A nanobody against a DUF6455 domain from Thioclava

An arginine stands on one helix of our target, the DUF6455 domain-containing protein from Thioclava, and the starting nanobody meets it with a salt bridge, a backbone hydrogen bond and a hydrophobic side chain. Every structure here is computed, and every verdict on binding comes from assessing those modelled interfaces, with nothing measured.

Here is the target: MCAAKNLNRHAAMMNRMAQLMGADLSAEMAQGRLSGEGWKDALIRCTECTDPEACVVWLSERDPAQAPAEAPPSYCENRLMMSRLREAARARTEGVE

And here is the starting binder: QVQLVESGGGSAQPGGSLRLSCAVSGSTSDVYAVGWFRQAPGKQRELVARIFVDGGRRNYADSVKGRFTISRDNGWNTVYLQSNSLKPEDSAVYYCNVISIDASYLDIYKYWGQGTQVTVSS

The two are predicted to dock like this:
């Protein structure tokens, strides 16, 4: 019964995390850089997080419209994916002149 | 949208007690955590206590551990802060805070109440 609500929460957490890395997950999927299977695998990893409460607090304390975060939290099961999104976002900002 | 209304503030003597209430209304099914913060004049707003909907985990600031207790009713319509053994340094405006996770917009929102004053005589 709680599985669907838990999946939806983690999808929202992943979306907000990506925004804080400077990325738009819809655009990543549209550009072919994130497959549907890649999304599903990331969601499964996010549901295995050992500290989702700390993650939600961390996300709530930051506004993606103000500034990107420098890195995901170290405990994030998707930290490698999110770090790659952050680096790609930096490269786009530096390349836009 | 979530609306928050704090109540139960007022004056107390040192060693006294106050019970703060936060009435939570609107889209309450998305509430993930409810917290109490406080801000004294000239100071930054600080976390006092927080309770998470899933699992009921509670966090307290070190300065209030053993004296303050956060709790809620069964429906999460009201969250309470029982503030015992009050000290003058507990004097502040106390704010209720909600973190909600909105599955429809795939985003996280924060909401704040208007605040309720707690004054502990010195």
């Amino acid at each position: 019964m709680c599985a669907a609500k838990n999946l939806n929460r983690h999808a929202a957490m992943m979306n907000r995390m990506a925004q804080l890395m400077g990325a738009d997950l819809s655009a990543e999927m549209a550009q072919g850089r994130l497959s549907g299977e890649g999304w599903k695998d990331a969601l499964i990893r996010c549901t295995e997080c050992t500290d989702p409460e700390a993650c939600v607090v961390w996300l709530s304390e930051r506004d993606p419209a103000q500034a990107p975060a420098e890195a995901p939290p170290s405990y994030c099961e998707n930290r490698l994916m999110m770090s790659r999104l952050r680096e790609a976002a930096r490269a786009r900002t530096e390349g836009v002149e | 949208q979530v609306q928050l209304v704090e109540s139960g503030g007022g004056s107390a003597q040192p060693g006294g007690s106050l019970r703060l209430s936060c009435a939570v209304s609107g889209s309450t099914s998305d509430v993930y955590a409810v917290g109490w913060f406080r801000q004294a004049p000239g100071k930054q707003r600080e976390l006092v206590a927080r309770i998470f909907v899933d699992g009921g985990r509670r966090n307290y600031a070190d300065s209030v551990k053993g004296r303050f207790t956060i709790s809620r009713d069964n429906g999460w319509n009201t969250v309470y802060l029982q503030s015992n053994s009050l000290k003058p340094e507990d004097s502040a405006v106390y704010y209720c805070n909600v973190i909600s996770i909105d599955a429809s917009y795939l985003d996280i929102y924060k909401y704040w109440g208007q605040g309720t004053q707690v004054t502990v005589s010195s």

We number sequentially along each chain, without an antibody numbering scheme. Our arginine is the target's Arg16, and the site spans two helical stretches, Asn8 to Gln19 and Pro52 to Ser60. Each step makes substitutions in the baseline, the best binder so far.

1. The p.Gly55Asn variant is predicted to form a tighter complex with the target than the baseline does. Glycine at this CDR2 position has no lasting contact, whereas asparagine hydrogen-bonds to the target's Glu53. An amide is a natural donor for a carboxylate, which plausibly explains the gain. We carry Asn55 forward.

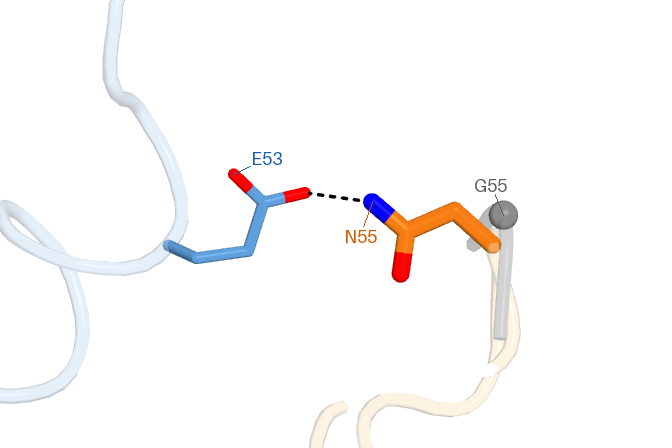
Here p.Gly55Asn appears beside the target's Glu53, with old side chains gray, new ones orange and target residues blue. Each close-up shows one of several predicted models, with close polar atoms joined by dashes; the text follows the consensus of the predictions, so the two can differ.

2. Now p.Ser29Gly, p.Tyr32Gln and p.Leu106His in the binder: likely a poorer binder than the baseline. In CDR1, position 29 loses its backbone hydrogen bond to the target's Lys5, and Gln32 keeps Arg9 and Val56 but misses Glu53. In CDR3, histidine gives up leucine's hold on the target's Ala11, Ala12 and Asn15. The binder's Asp107 also loses its salt bridge to Arg16, so we cannot single out a cause.

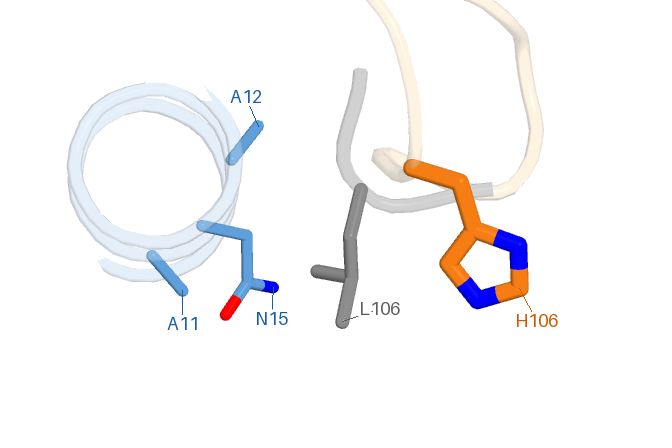
The p.Leu106His substitution is shown with the target's Ala11, Ala12 and Asn15.

3. We change CDR3 with p.Leu106Pro, p.Asp107Asn and p.Ile108Val, and the predicted outcome is a decline in binding. Pro106 and Asn107 only graze the target's Arg16, so leucine's contacts and aspartate's salt bridge are gone. Val108 preserves isoleucine's contacts with the target's Arg16, Leu59 and Ser60, which points suspicion toward the other substitutions.

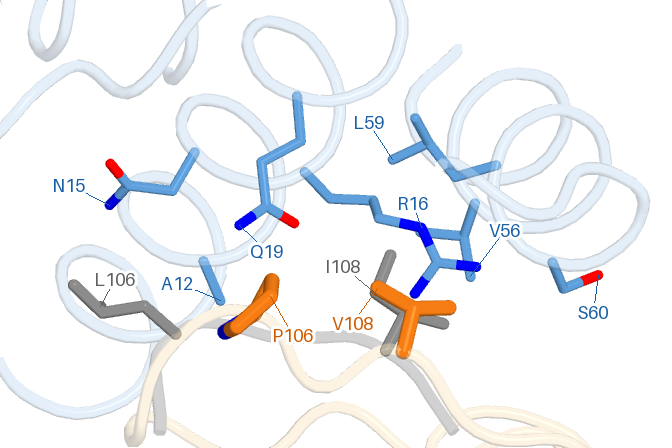
Here are p.Ile108Val and p.Leu106Pro, with target residues including Asn15, Arg16 and Leu59.

4. We set the variant with p.Ser100Val, p.Leu106Lys and p.Lys110Pro against the baseline, and its modelled binding is inferior. CDR3 position 100 has no stable contact either way. Lys106 holds the target's Asn15 but leaves Ala11 and Ala12, and Pro110 only brushes Ser60, where lysine used to rest. Thinner packing may be the cost.

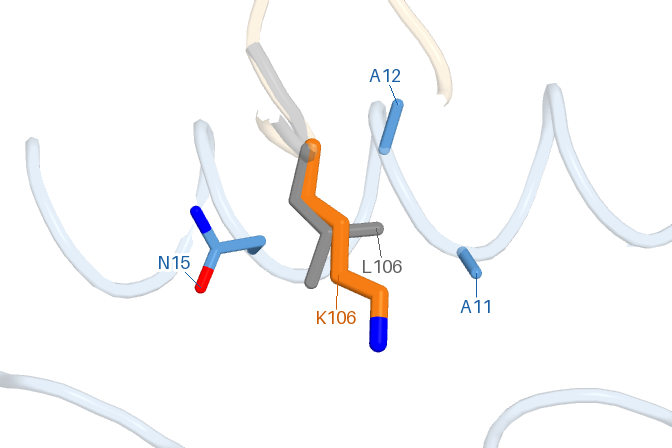
The p.Leu106Lys substitution is shown with the target's Ala11, Ala12 and Asn15.

5. With p.Tyr32His, the binder is expected to grip the target far less well. Tyrosine lies against the target's Arg9, Glu53 and Val56, while the histidine variant yields no reliable arrangement to inspect. Perhaps the smaller, more polar ring cannot cover that surface.

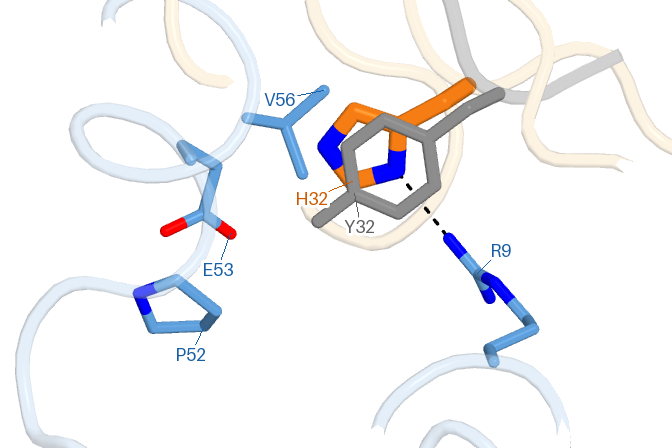
Here p.Tyr32His is shown with the target's Arg9, Pro52, Glu53 and Val56.

6. The variant with p.Ala103Thr, p.Leu106Lys and p.Lys110Pro is predicted to bind about as tightly as the baseline, which we keep. In CDR3, Thr103 extends alanine's contact with the target's Asn8 to Arg9. Lys106 touches Ala12 and Asn15 this time, and Pro110 again skims Ser60. Compared with step 4, either gaining Thr103 or keeping Ser100 could make the difference.

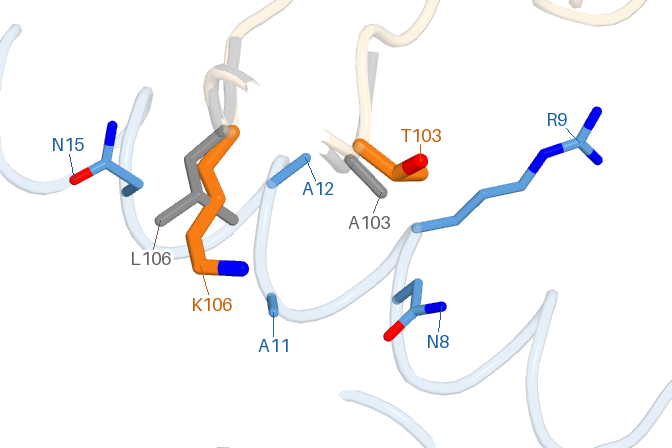
Here are p.Leu106Lys and p.Ala103Thr, with the target's Asn8, Arg9, Ala12 and Asn15.

7. Take p.Leu106Pro and p.Ile108Val in the binder: likely a weaker binder than the baseline. Val108 again preserves isoleucine's contacts. Pro106 keeps the backbone hydrogen bond to the target's Asn15, but its ring rests only on Ala12. That reduced coverage may outweigh new contacts from the binder's Val31 to Arg9 and Ile101 to Met13.

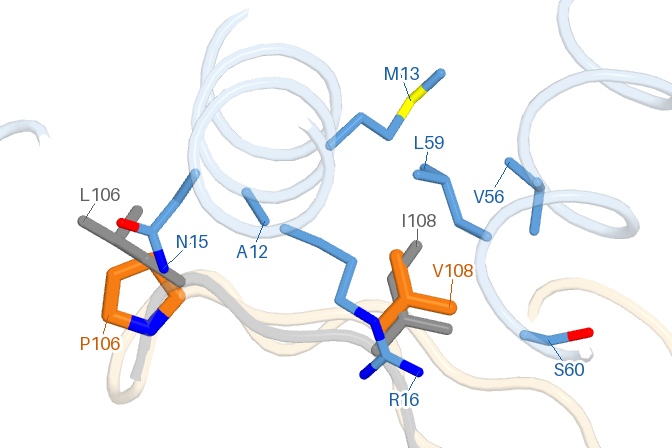
Here are p.Ile108Val and p.Leu106Pro, with target residues including Ala12, Asn15 and Arg16.

8. We introduce p.Ile99Pro and p.Ala103Tyr into CDR3, and the computed outcome is a steep decline. In the baseline, Ile99 sits against the target's Val57 and Ser60, and Ala103 against Asn8. The variant has no trustworthy placement. Proline might distort the base of the loop, or tyrosine might be too bulky, but we cannot separate the two.

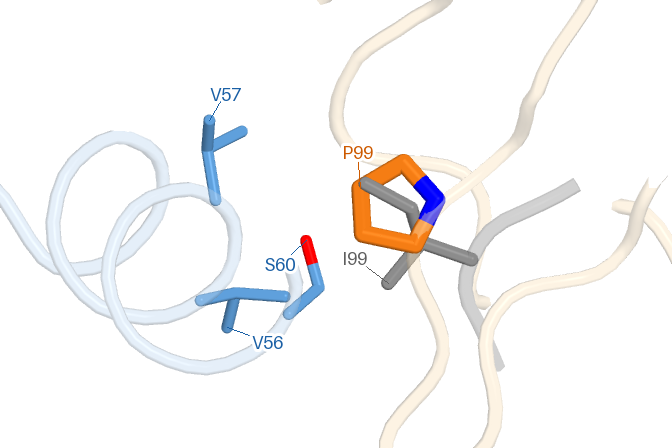
The p.Ile99Pro substitution is shown with the target's Val56, Val57 and Ser60.

9. Set against the baseline, the p.Tyr32Leu variant shows far inferior predicted binding. Leucine still meets the target's Arg9 and Val56 but loses Glu53. Nearby, the binder's Ile99 shifts from Val57 to Val56, and Ile101 from Val56 to Ala12. Hydrophobicity alone seems insufficient to replace tyrosine's broad ring.

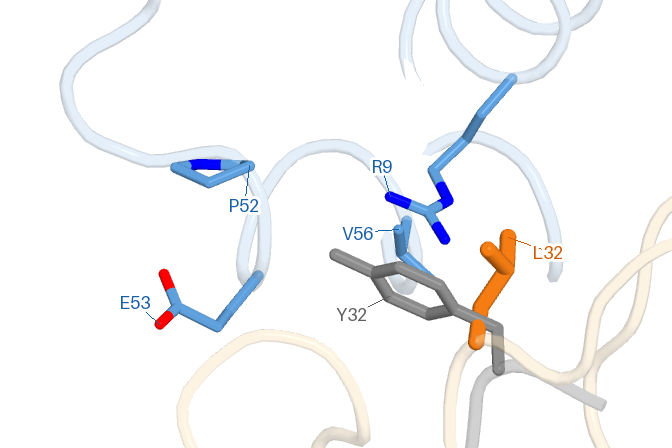
Here p.Tyr32Leu is shown with the target's Arg9, Pro52, Glu53 and Val56.

10. With p.Ser29Lys, p.Tyr32Met and p.Leu106Gln, the binder is modelled to grip the target less well. Lys29 loses the backbone bond to the target's Lys5 and merely grazes Arg9. Met32 keeps Arg9 and Val56 but misses Glu53, and polar Gln106 hardly reaches Ala12 and Asn15. Any of these losses could contribute.

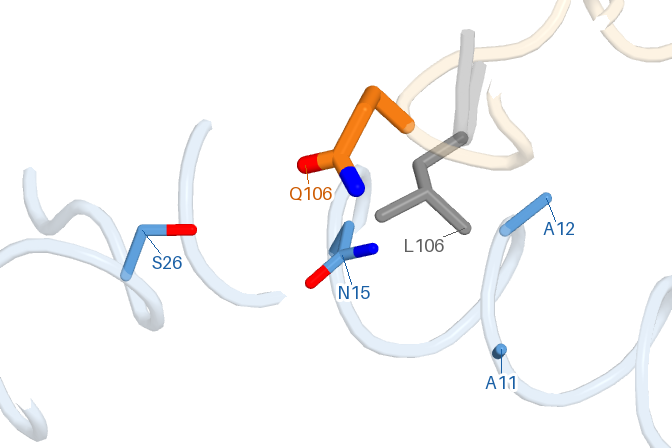
The p.Leu106Gln substitution is shown with target residues including Ala11, Ala12 and Asn15.

11. The p.Tyr32Thr variant is predicted to form a much weaker complex than the baseline. Short threonine retains only the target's Val56, giving up Arg9 and Glu53. Every replacement we can inspect here loses Glu53, suggesting that tyrosine's reach matters. The contacts do not explain why the glutamine and methionine combinations suffer less.

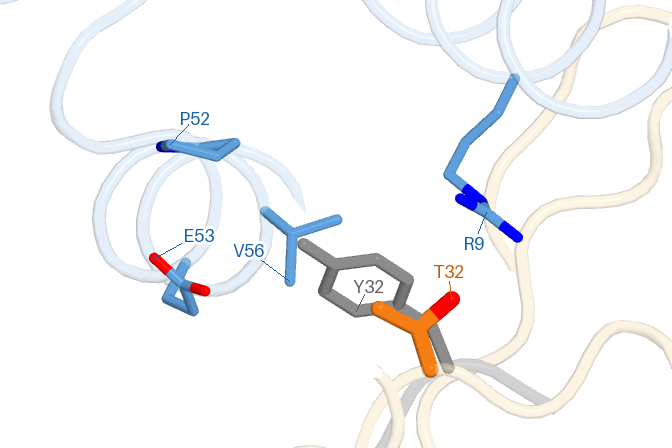
Here p.Tyr32Thr is shown with the target's Arg9, Pro52, Glu53 and Val56.

12. Consider p.Asp107Asn, p.Ile108Val and p.Lys110Pro in the binder: likely a better binder than the baseline. Asn107 trades the salt bridge for hydrogen bonds to the target's Arg16 and Gln19, and also leans on Arg16. Val108 adds Met13 to its contacts, while Pro110 only skims Arg16 and Ser60. Step 3 has the same Asn107 and Val108, so their value seems to depend on keeping Leu106, adding Pro110, or both. We carry all three substitutions forward.

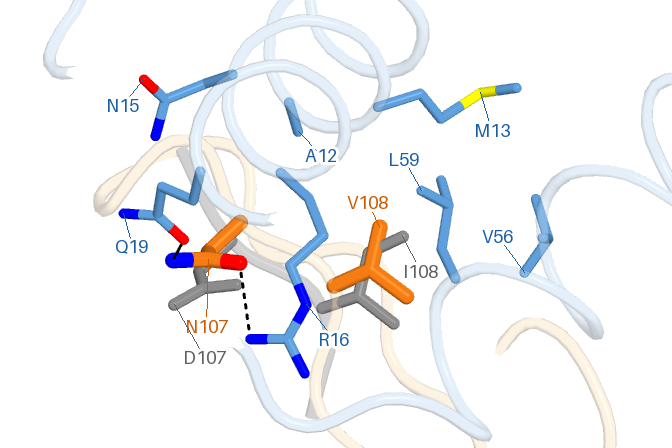
Here are p.Ile108Val and p.Asp107Asn, with target residues including Met13, Arg16 and Gln19.

13. We make p.Leu106Gly and p.Val108Ile, and the expected outcome for binding is a decline. Restored Ile108 makes the same contacts as valine. Gly106 loses leucine's packing and its backbone bond to the target's Asn15, and neighbouring Asn107 lets go of Gln19 and stops leaning on Arg16. A flexible glycine may loosen this stretch of the loop.

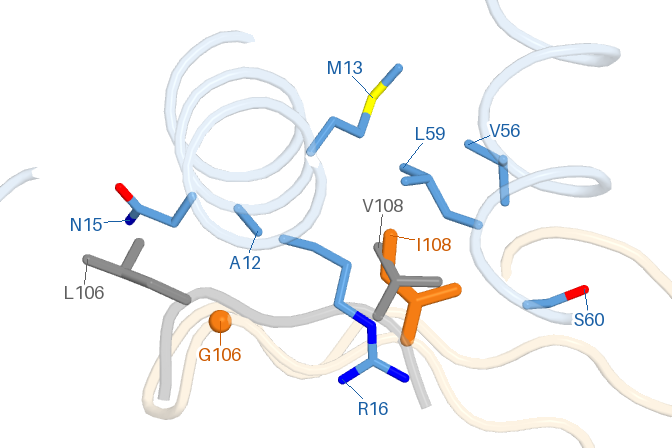
Here are p.Val108Ile and p.Leu106Gly, with target residues including Ala12, Asn15 and Arg16.

14. We compare the variant carrying p.Ala103Thr and p.Tyr105Arg with the baseline, and its predicted binding is superior. Thr103 again reaches the target's Arg9 as well as Asn8, while Arg105, like tyrosine, just grazes Asn15. The binder's Tyr32 stops touching Arg9, and Leu106 no longer lies against Asn15. Threonine's extra reach is a plausible explanation, though neither substitution is tested alone. Both join the baseline.

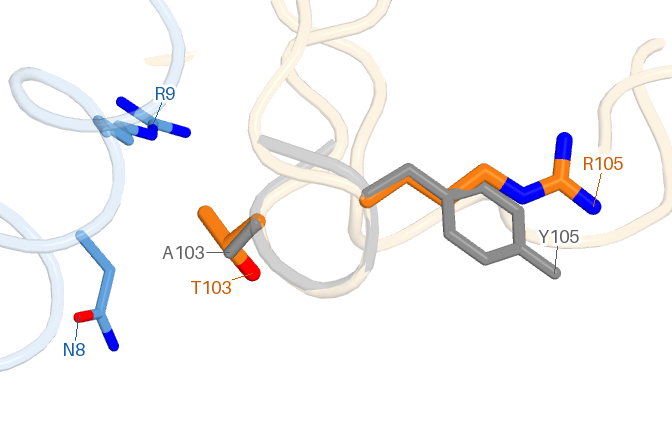
Here are p.Ala103Thr and p.Tyr105Arg, with the target's Asn8 and Arg9.

15. With p.Asp102Thr and p.Leu106Val in CDR3, the binder is predicted to hold the target less firmly. Position 102 scarcely touches the target's Ala12 either way, and Val106 keeps leucine's contacts. Arg9 passes from the binder's Thr103 back to Tyr32, but these small shifts do not clearly explain the decline.

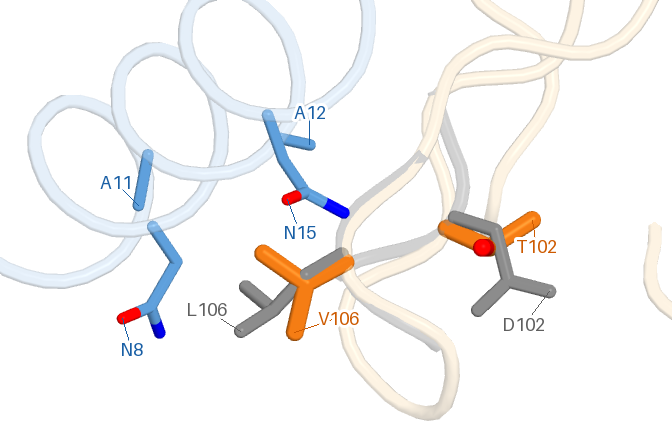
Here are p.Leu106Val and p.Asp102Thr, with the target's Asn8, Ala11, Ala12 and Asn15.

16. The complex with the p.Leu106Tyr variant is computed to be about as tight as the baseline's. Tyrosine covers the target's Ala11 and Ala12 and keeps the backbone bond to Asn15, just as leucine does. Those small alanines apparently leave room for a ring without rewarding it. Leu106 stays.

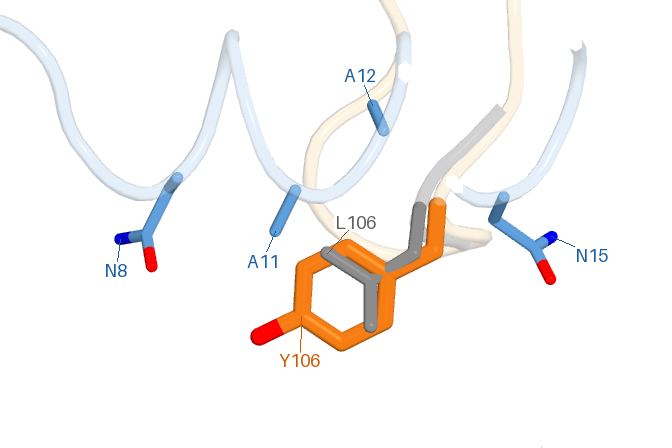
Here p.Leu106Tyr is shown with the target's Asn8, Ala11, Ala12 and Asn15.

17. Now p.Ile99Thr in the binder: likely a far poorer binder than the baseline. Threonine gains a hydrogen bond to the target's Ser60 but abandons Val57. Further along, the binder's Leu106 slips from Ala11 and Ala12 to Asn8, and Asn107 loses its hydrogen bond to Arg16. Even a new salt bridge from the binder's Arg50 to Glu61 does not compensate, suggesting that isoleucine's hydrophobic contact helps seat CDR3.

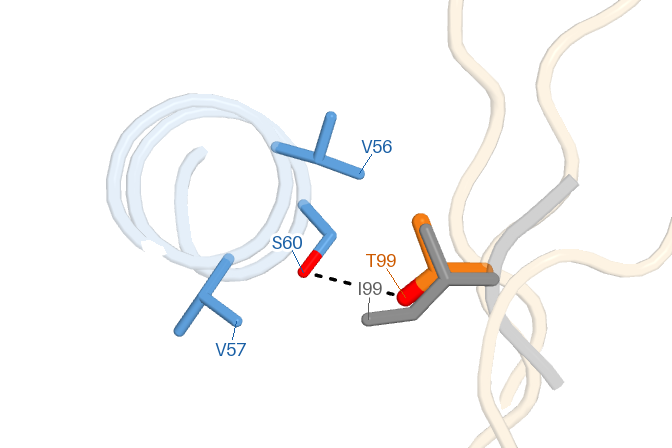
Here p.Ile99Thr is shown with the target's Val56, Val57 and Ser60.

18. We make p.Arg57Gly in CDR2, and the predicted outcome is essentially no change. The binder's arginine forms a salt bridge with the target's Glu53, and glycine offers no lasting contact. That bridge may add little because Tyr32, Phe52 and Asn55 in the binder already engage Glu53. We keep the baseline.

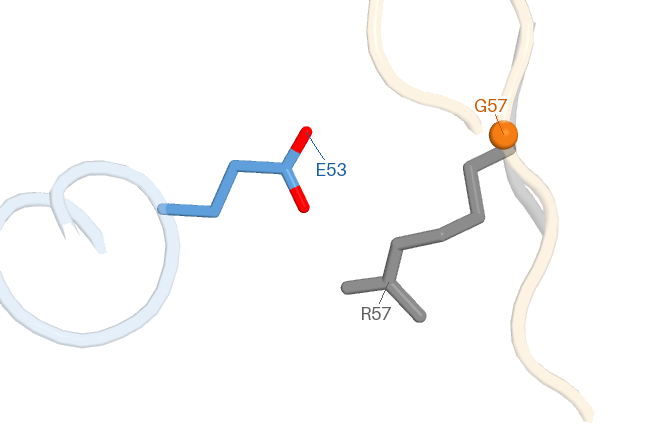
The p.Arg57Gly substitution is shown with the target's Glu53.

19. We weigh the variant with p.Arg50Ser and p.Asp102Ala against the baseline, and its modelled binding is far inferior. In the baseline, Arg50 of CDR2 lies against the target's Val57, and Asp102 only brushes Ala12. The variant cannot be placed with confidence. Serine may be too short to cover Val57, although Asp102 could matter to the loop's shape.

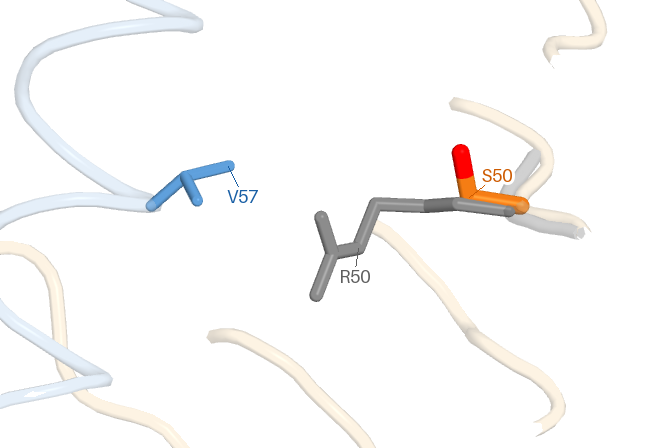
Here p.Arg50Ser is shown with the target's Val57, the variant being laid onto the earlier design's pose.

Our best design is therefore the one from step 14, carrying p.Gly55Asn, p.Ala103Thr, p.Tyr105Arg, p.Asp107Asn, p.Ile108Val and p.Lys110Pro. It is predicted to bind far better than the starting nanobody, with a confidently modelled interface.

Here is its sequence: QVQLVESGGGSAQPGGSLRLSCAVSGSTSDVYAVGWFRQAPGKQRELVARIFVDNGRRNYADSVKGRFTISRDNGWNTVYLQSNSLKPEDSAVYYCNVISIDTSRLNVYPYWGQGTQVTVSS

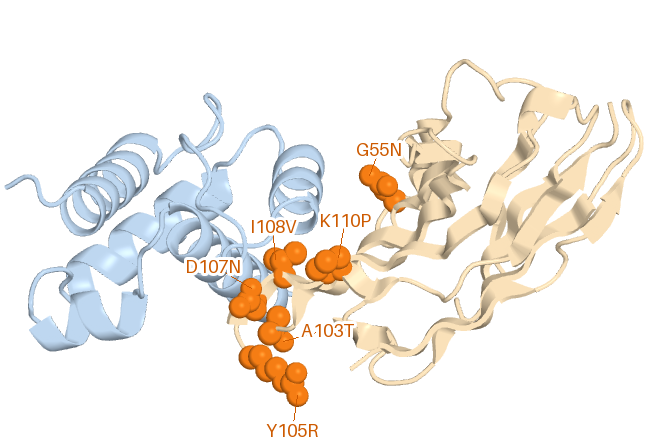
The whole final complex shows the target in pale blue, the binder in pale orange and the side chains that differ from the start as orange spheres.

So what does this target want? Around its Glu53, Val56 and Val57, the predictions favor the binder's broad aromatic Tyr32, hydrophobic Ile99 and hydrogen-bonding Asn55. The strongest evidence lies here, since each is tested alone. The binder's Phe52, Asp54 and Ile101 also make contacts but go untested.

Along the other helix, the predictions favor a sizeable leucine or tyrosine at binder position 106, over the target's Ala11 and Ala12. As parts of combinations, they favor Thr103 by Asn8 and Arg9, Asn107 toward Arg16 and Gln19, and aliphatic Val108 against Met13, Arg16 and Leu59, accompanied by Arg105 and Pro110.

They argue against replacing the binder's Tyr32 or Ile99 and, less directly, against shortening Arg50 or putting glycine or proline at 106. Salt bridges deserve no automatic priority: the one from the binder's Arg57 appears dispensable, and the best design meets the target's Arg16 with neutral residues that supply hydrogen bonds and close packing.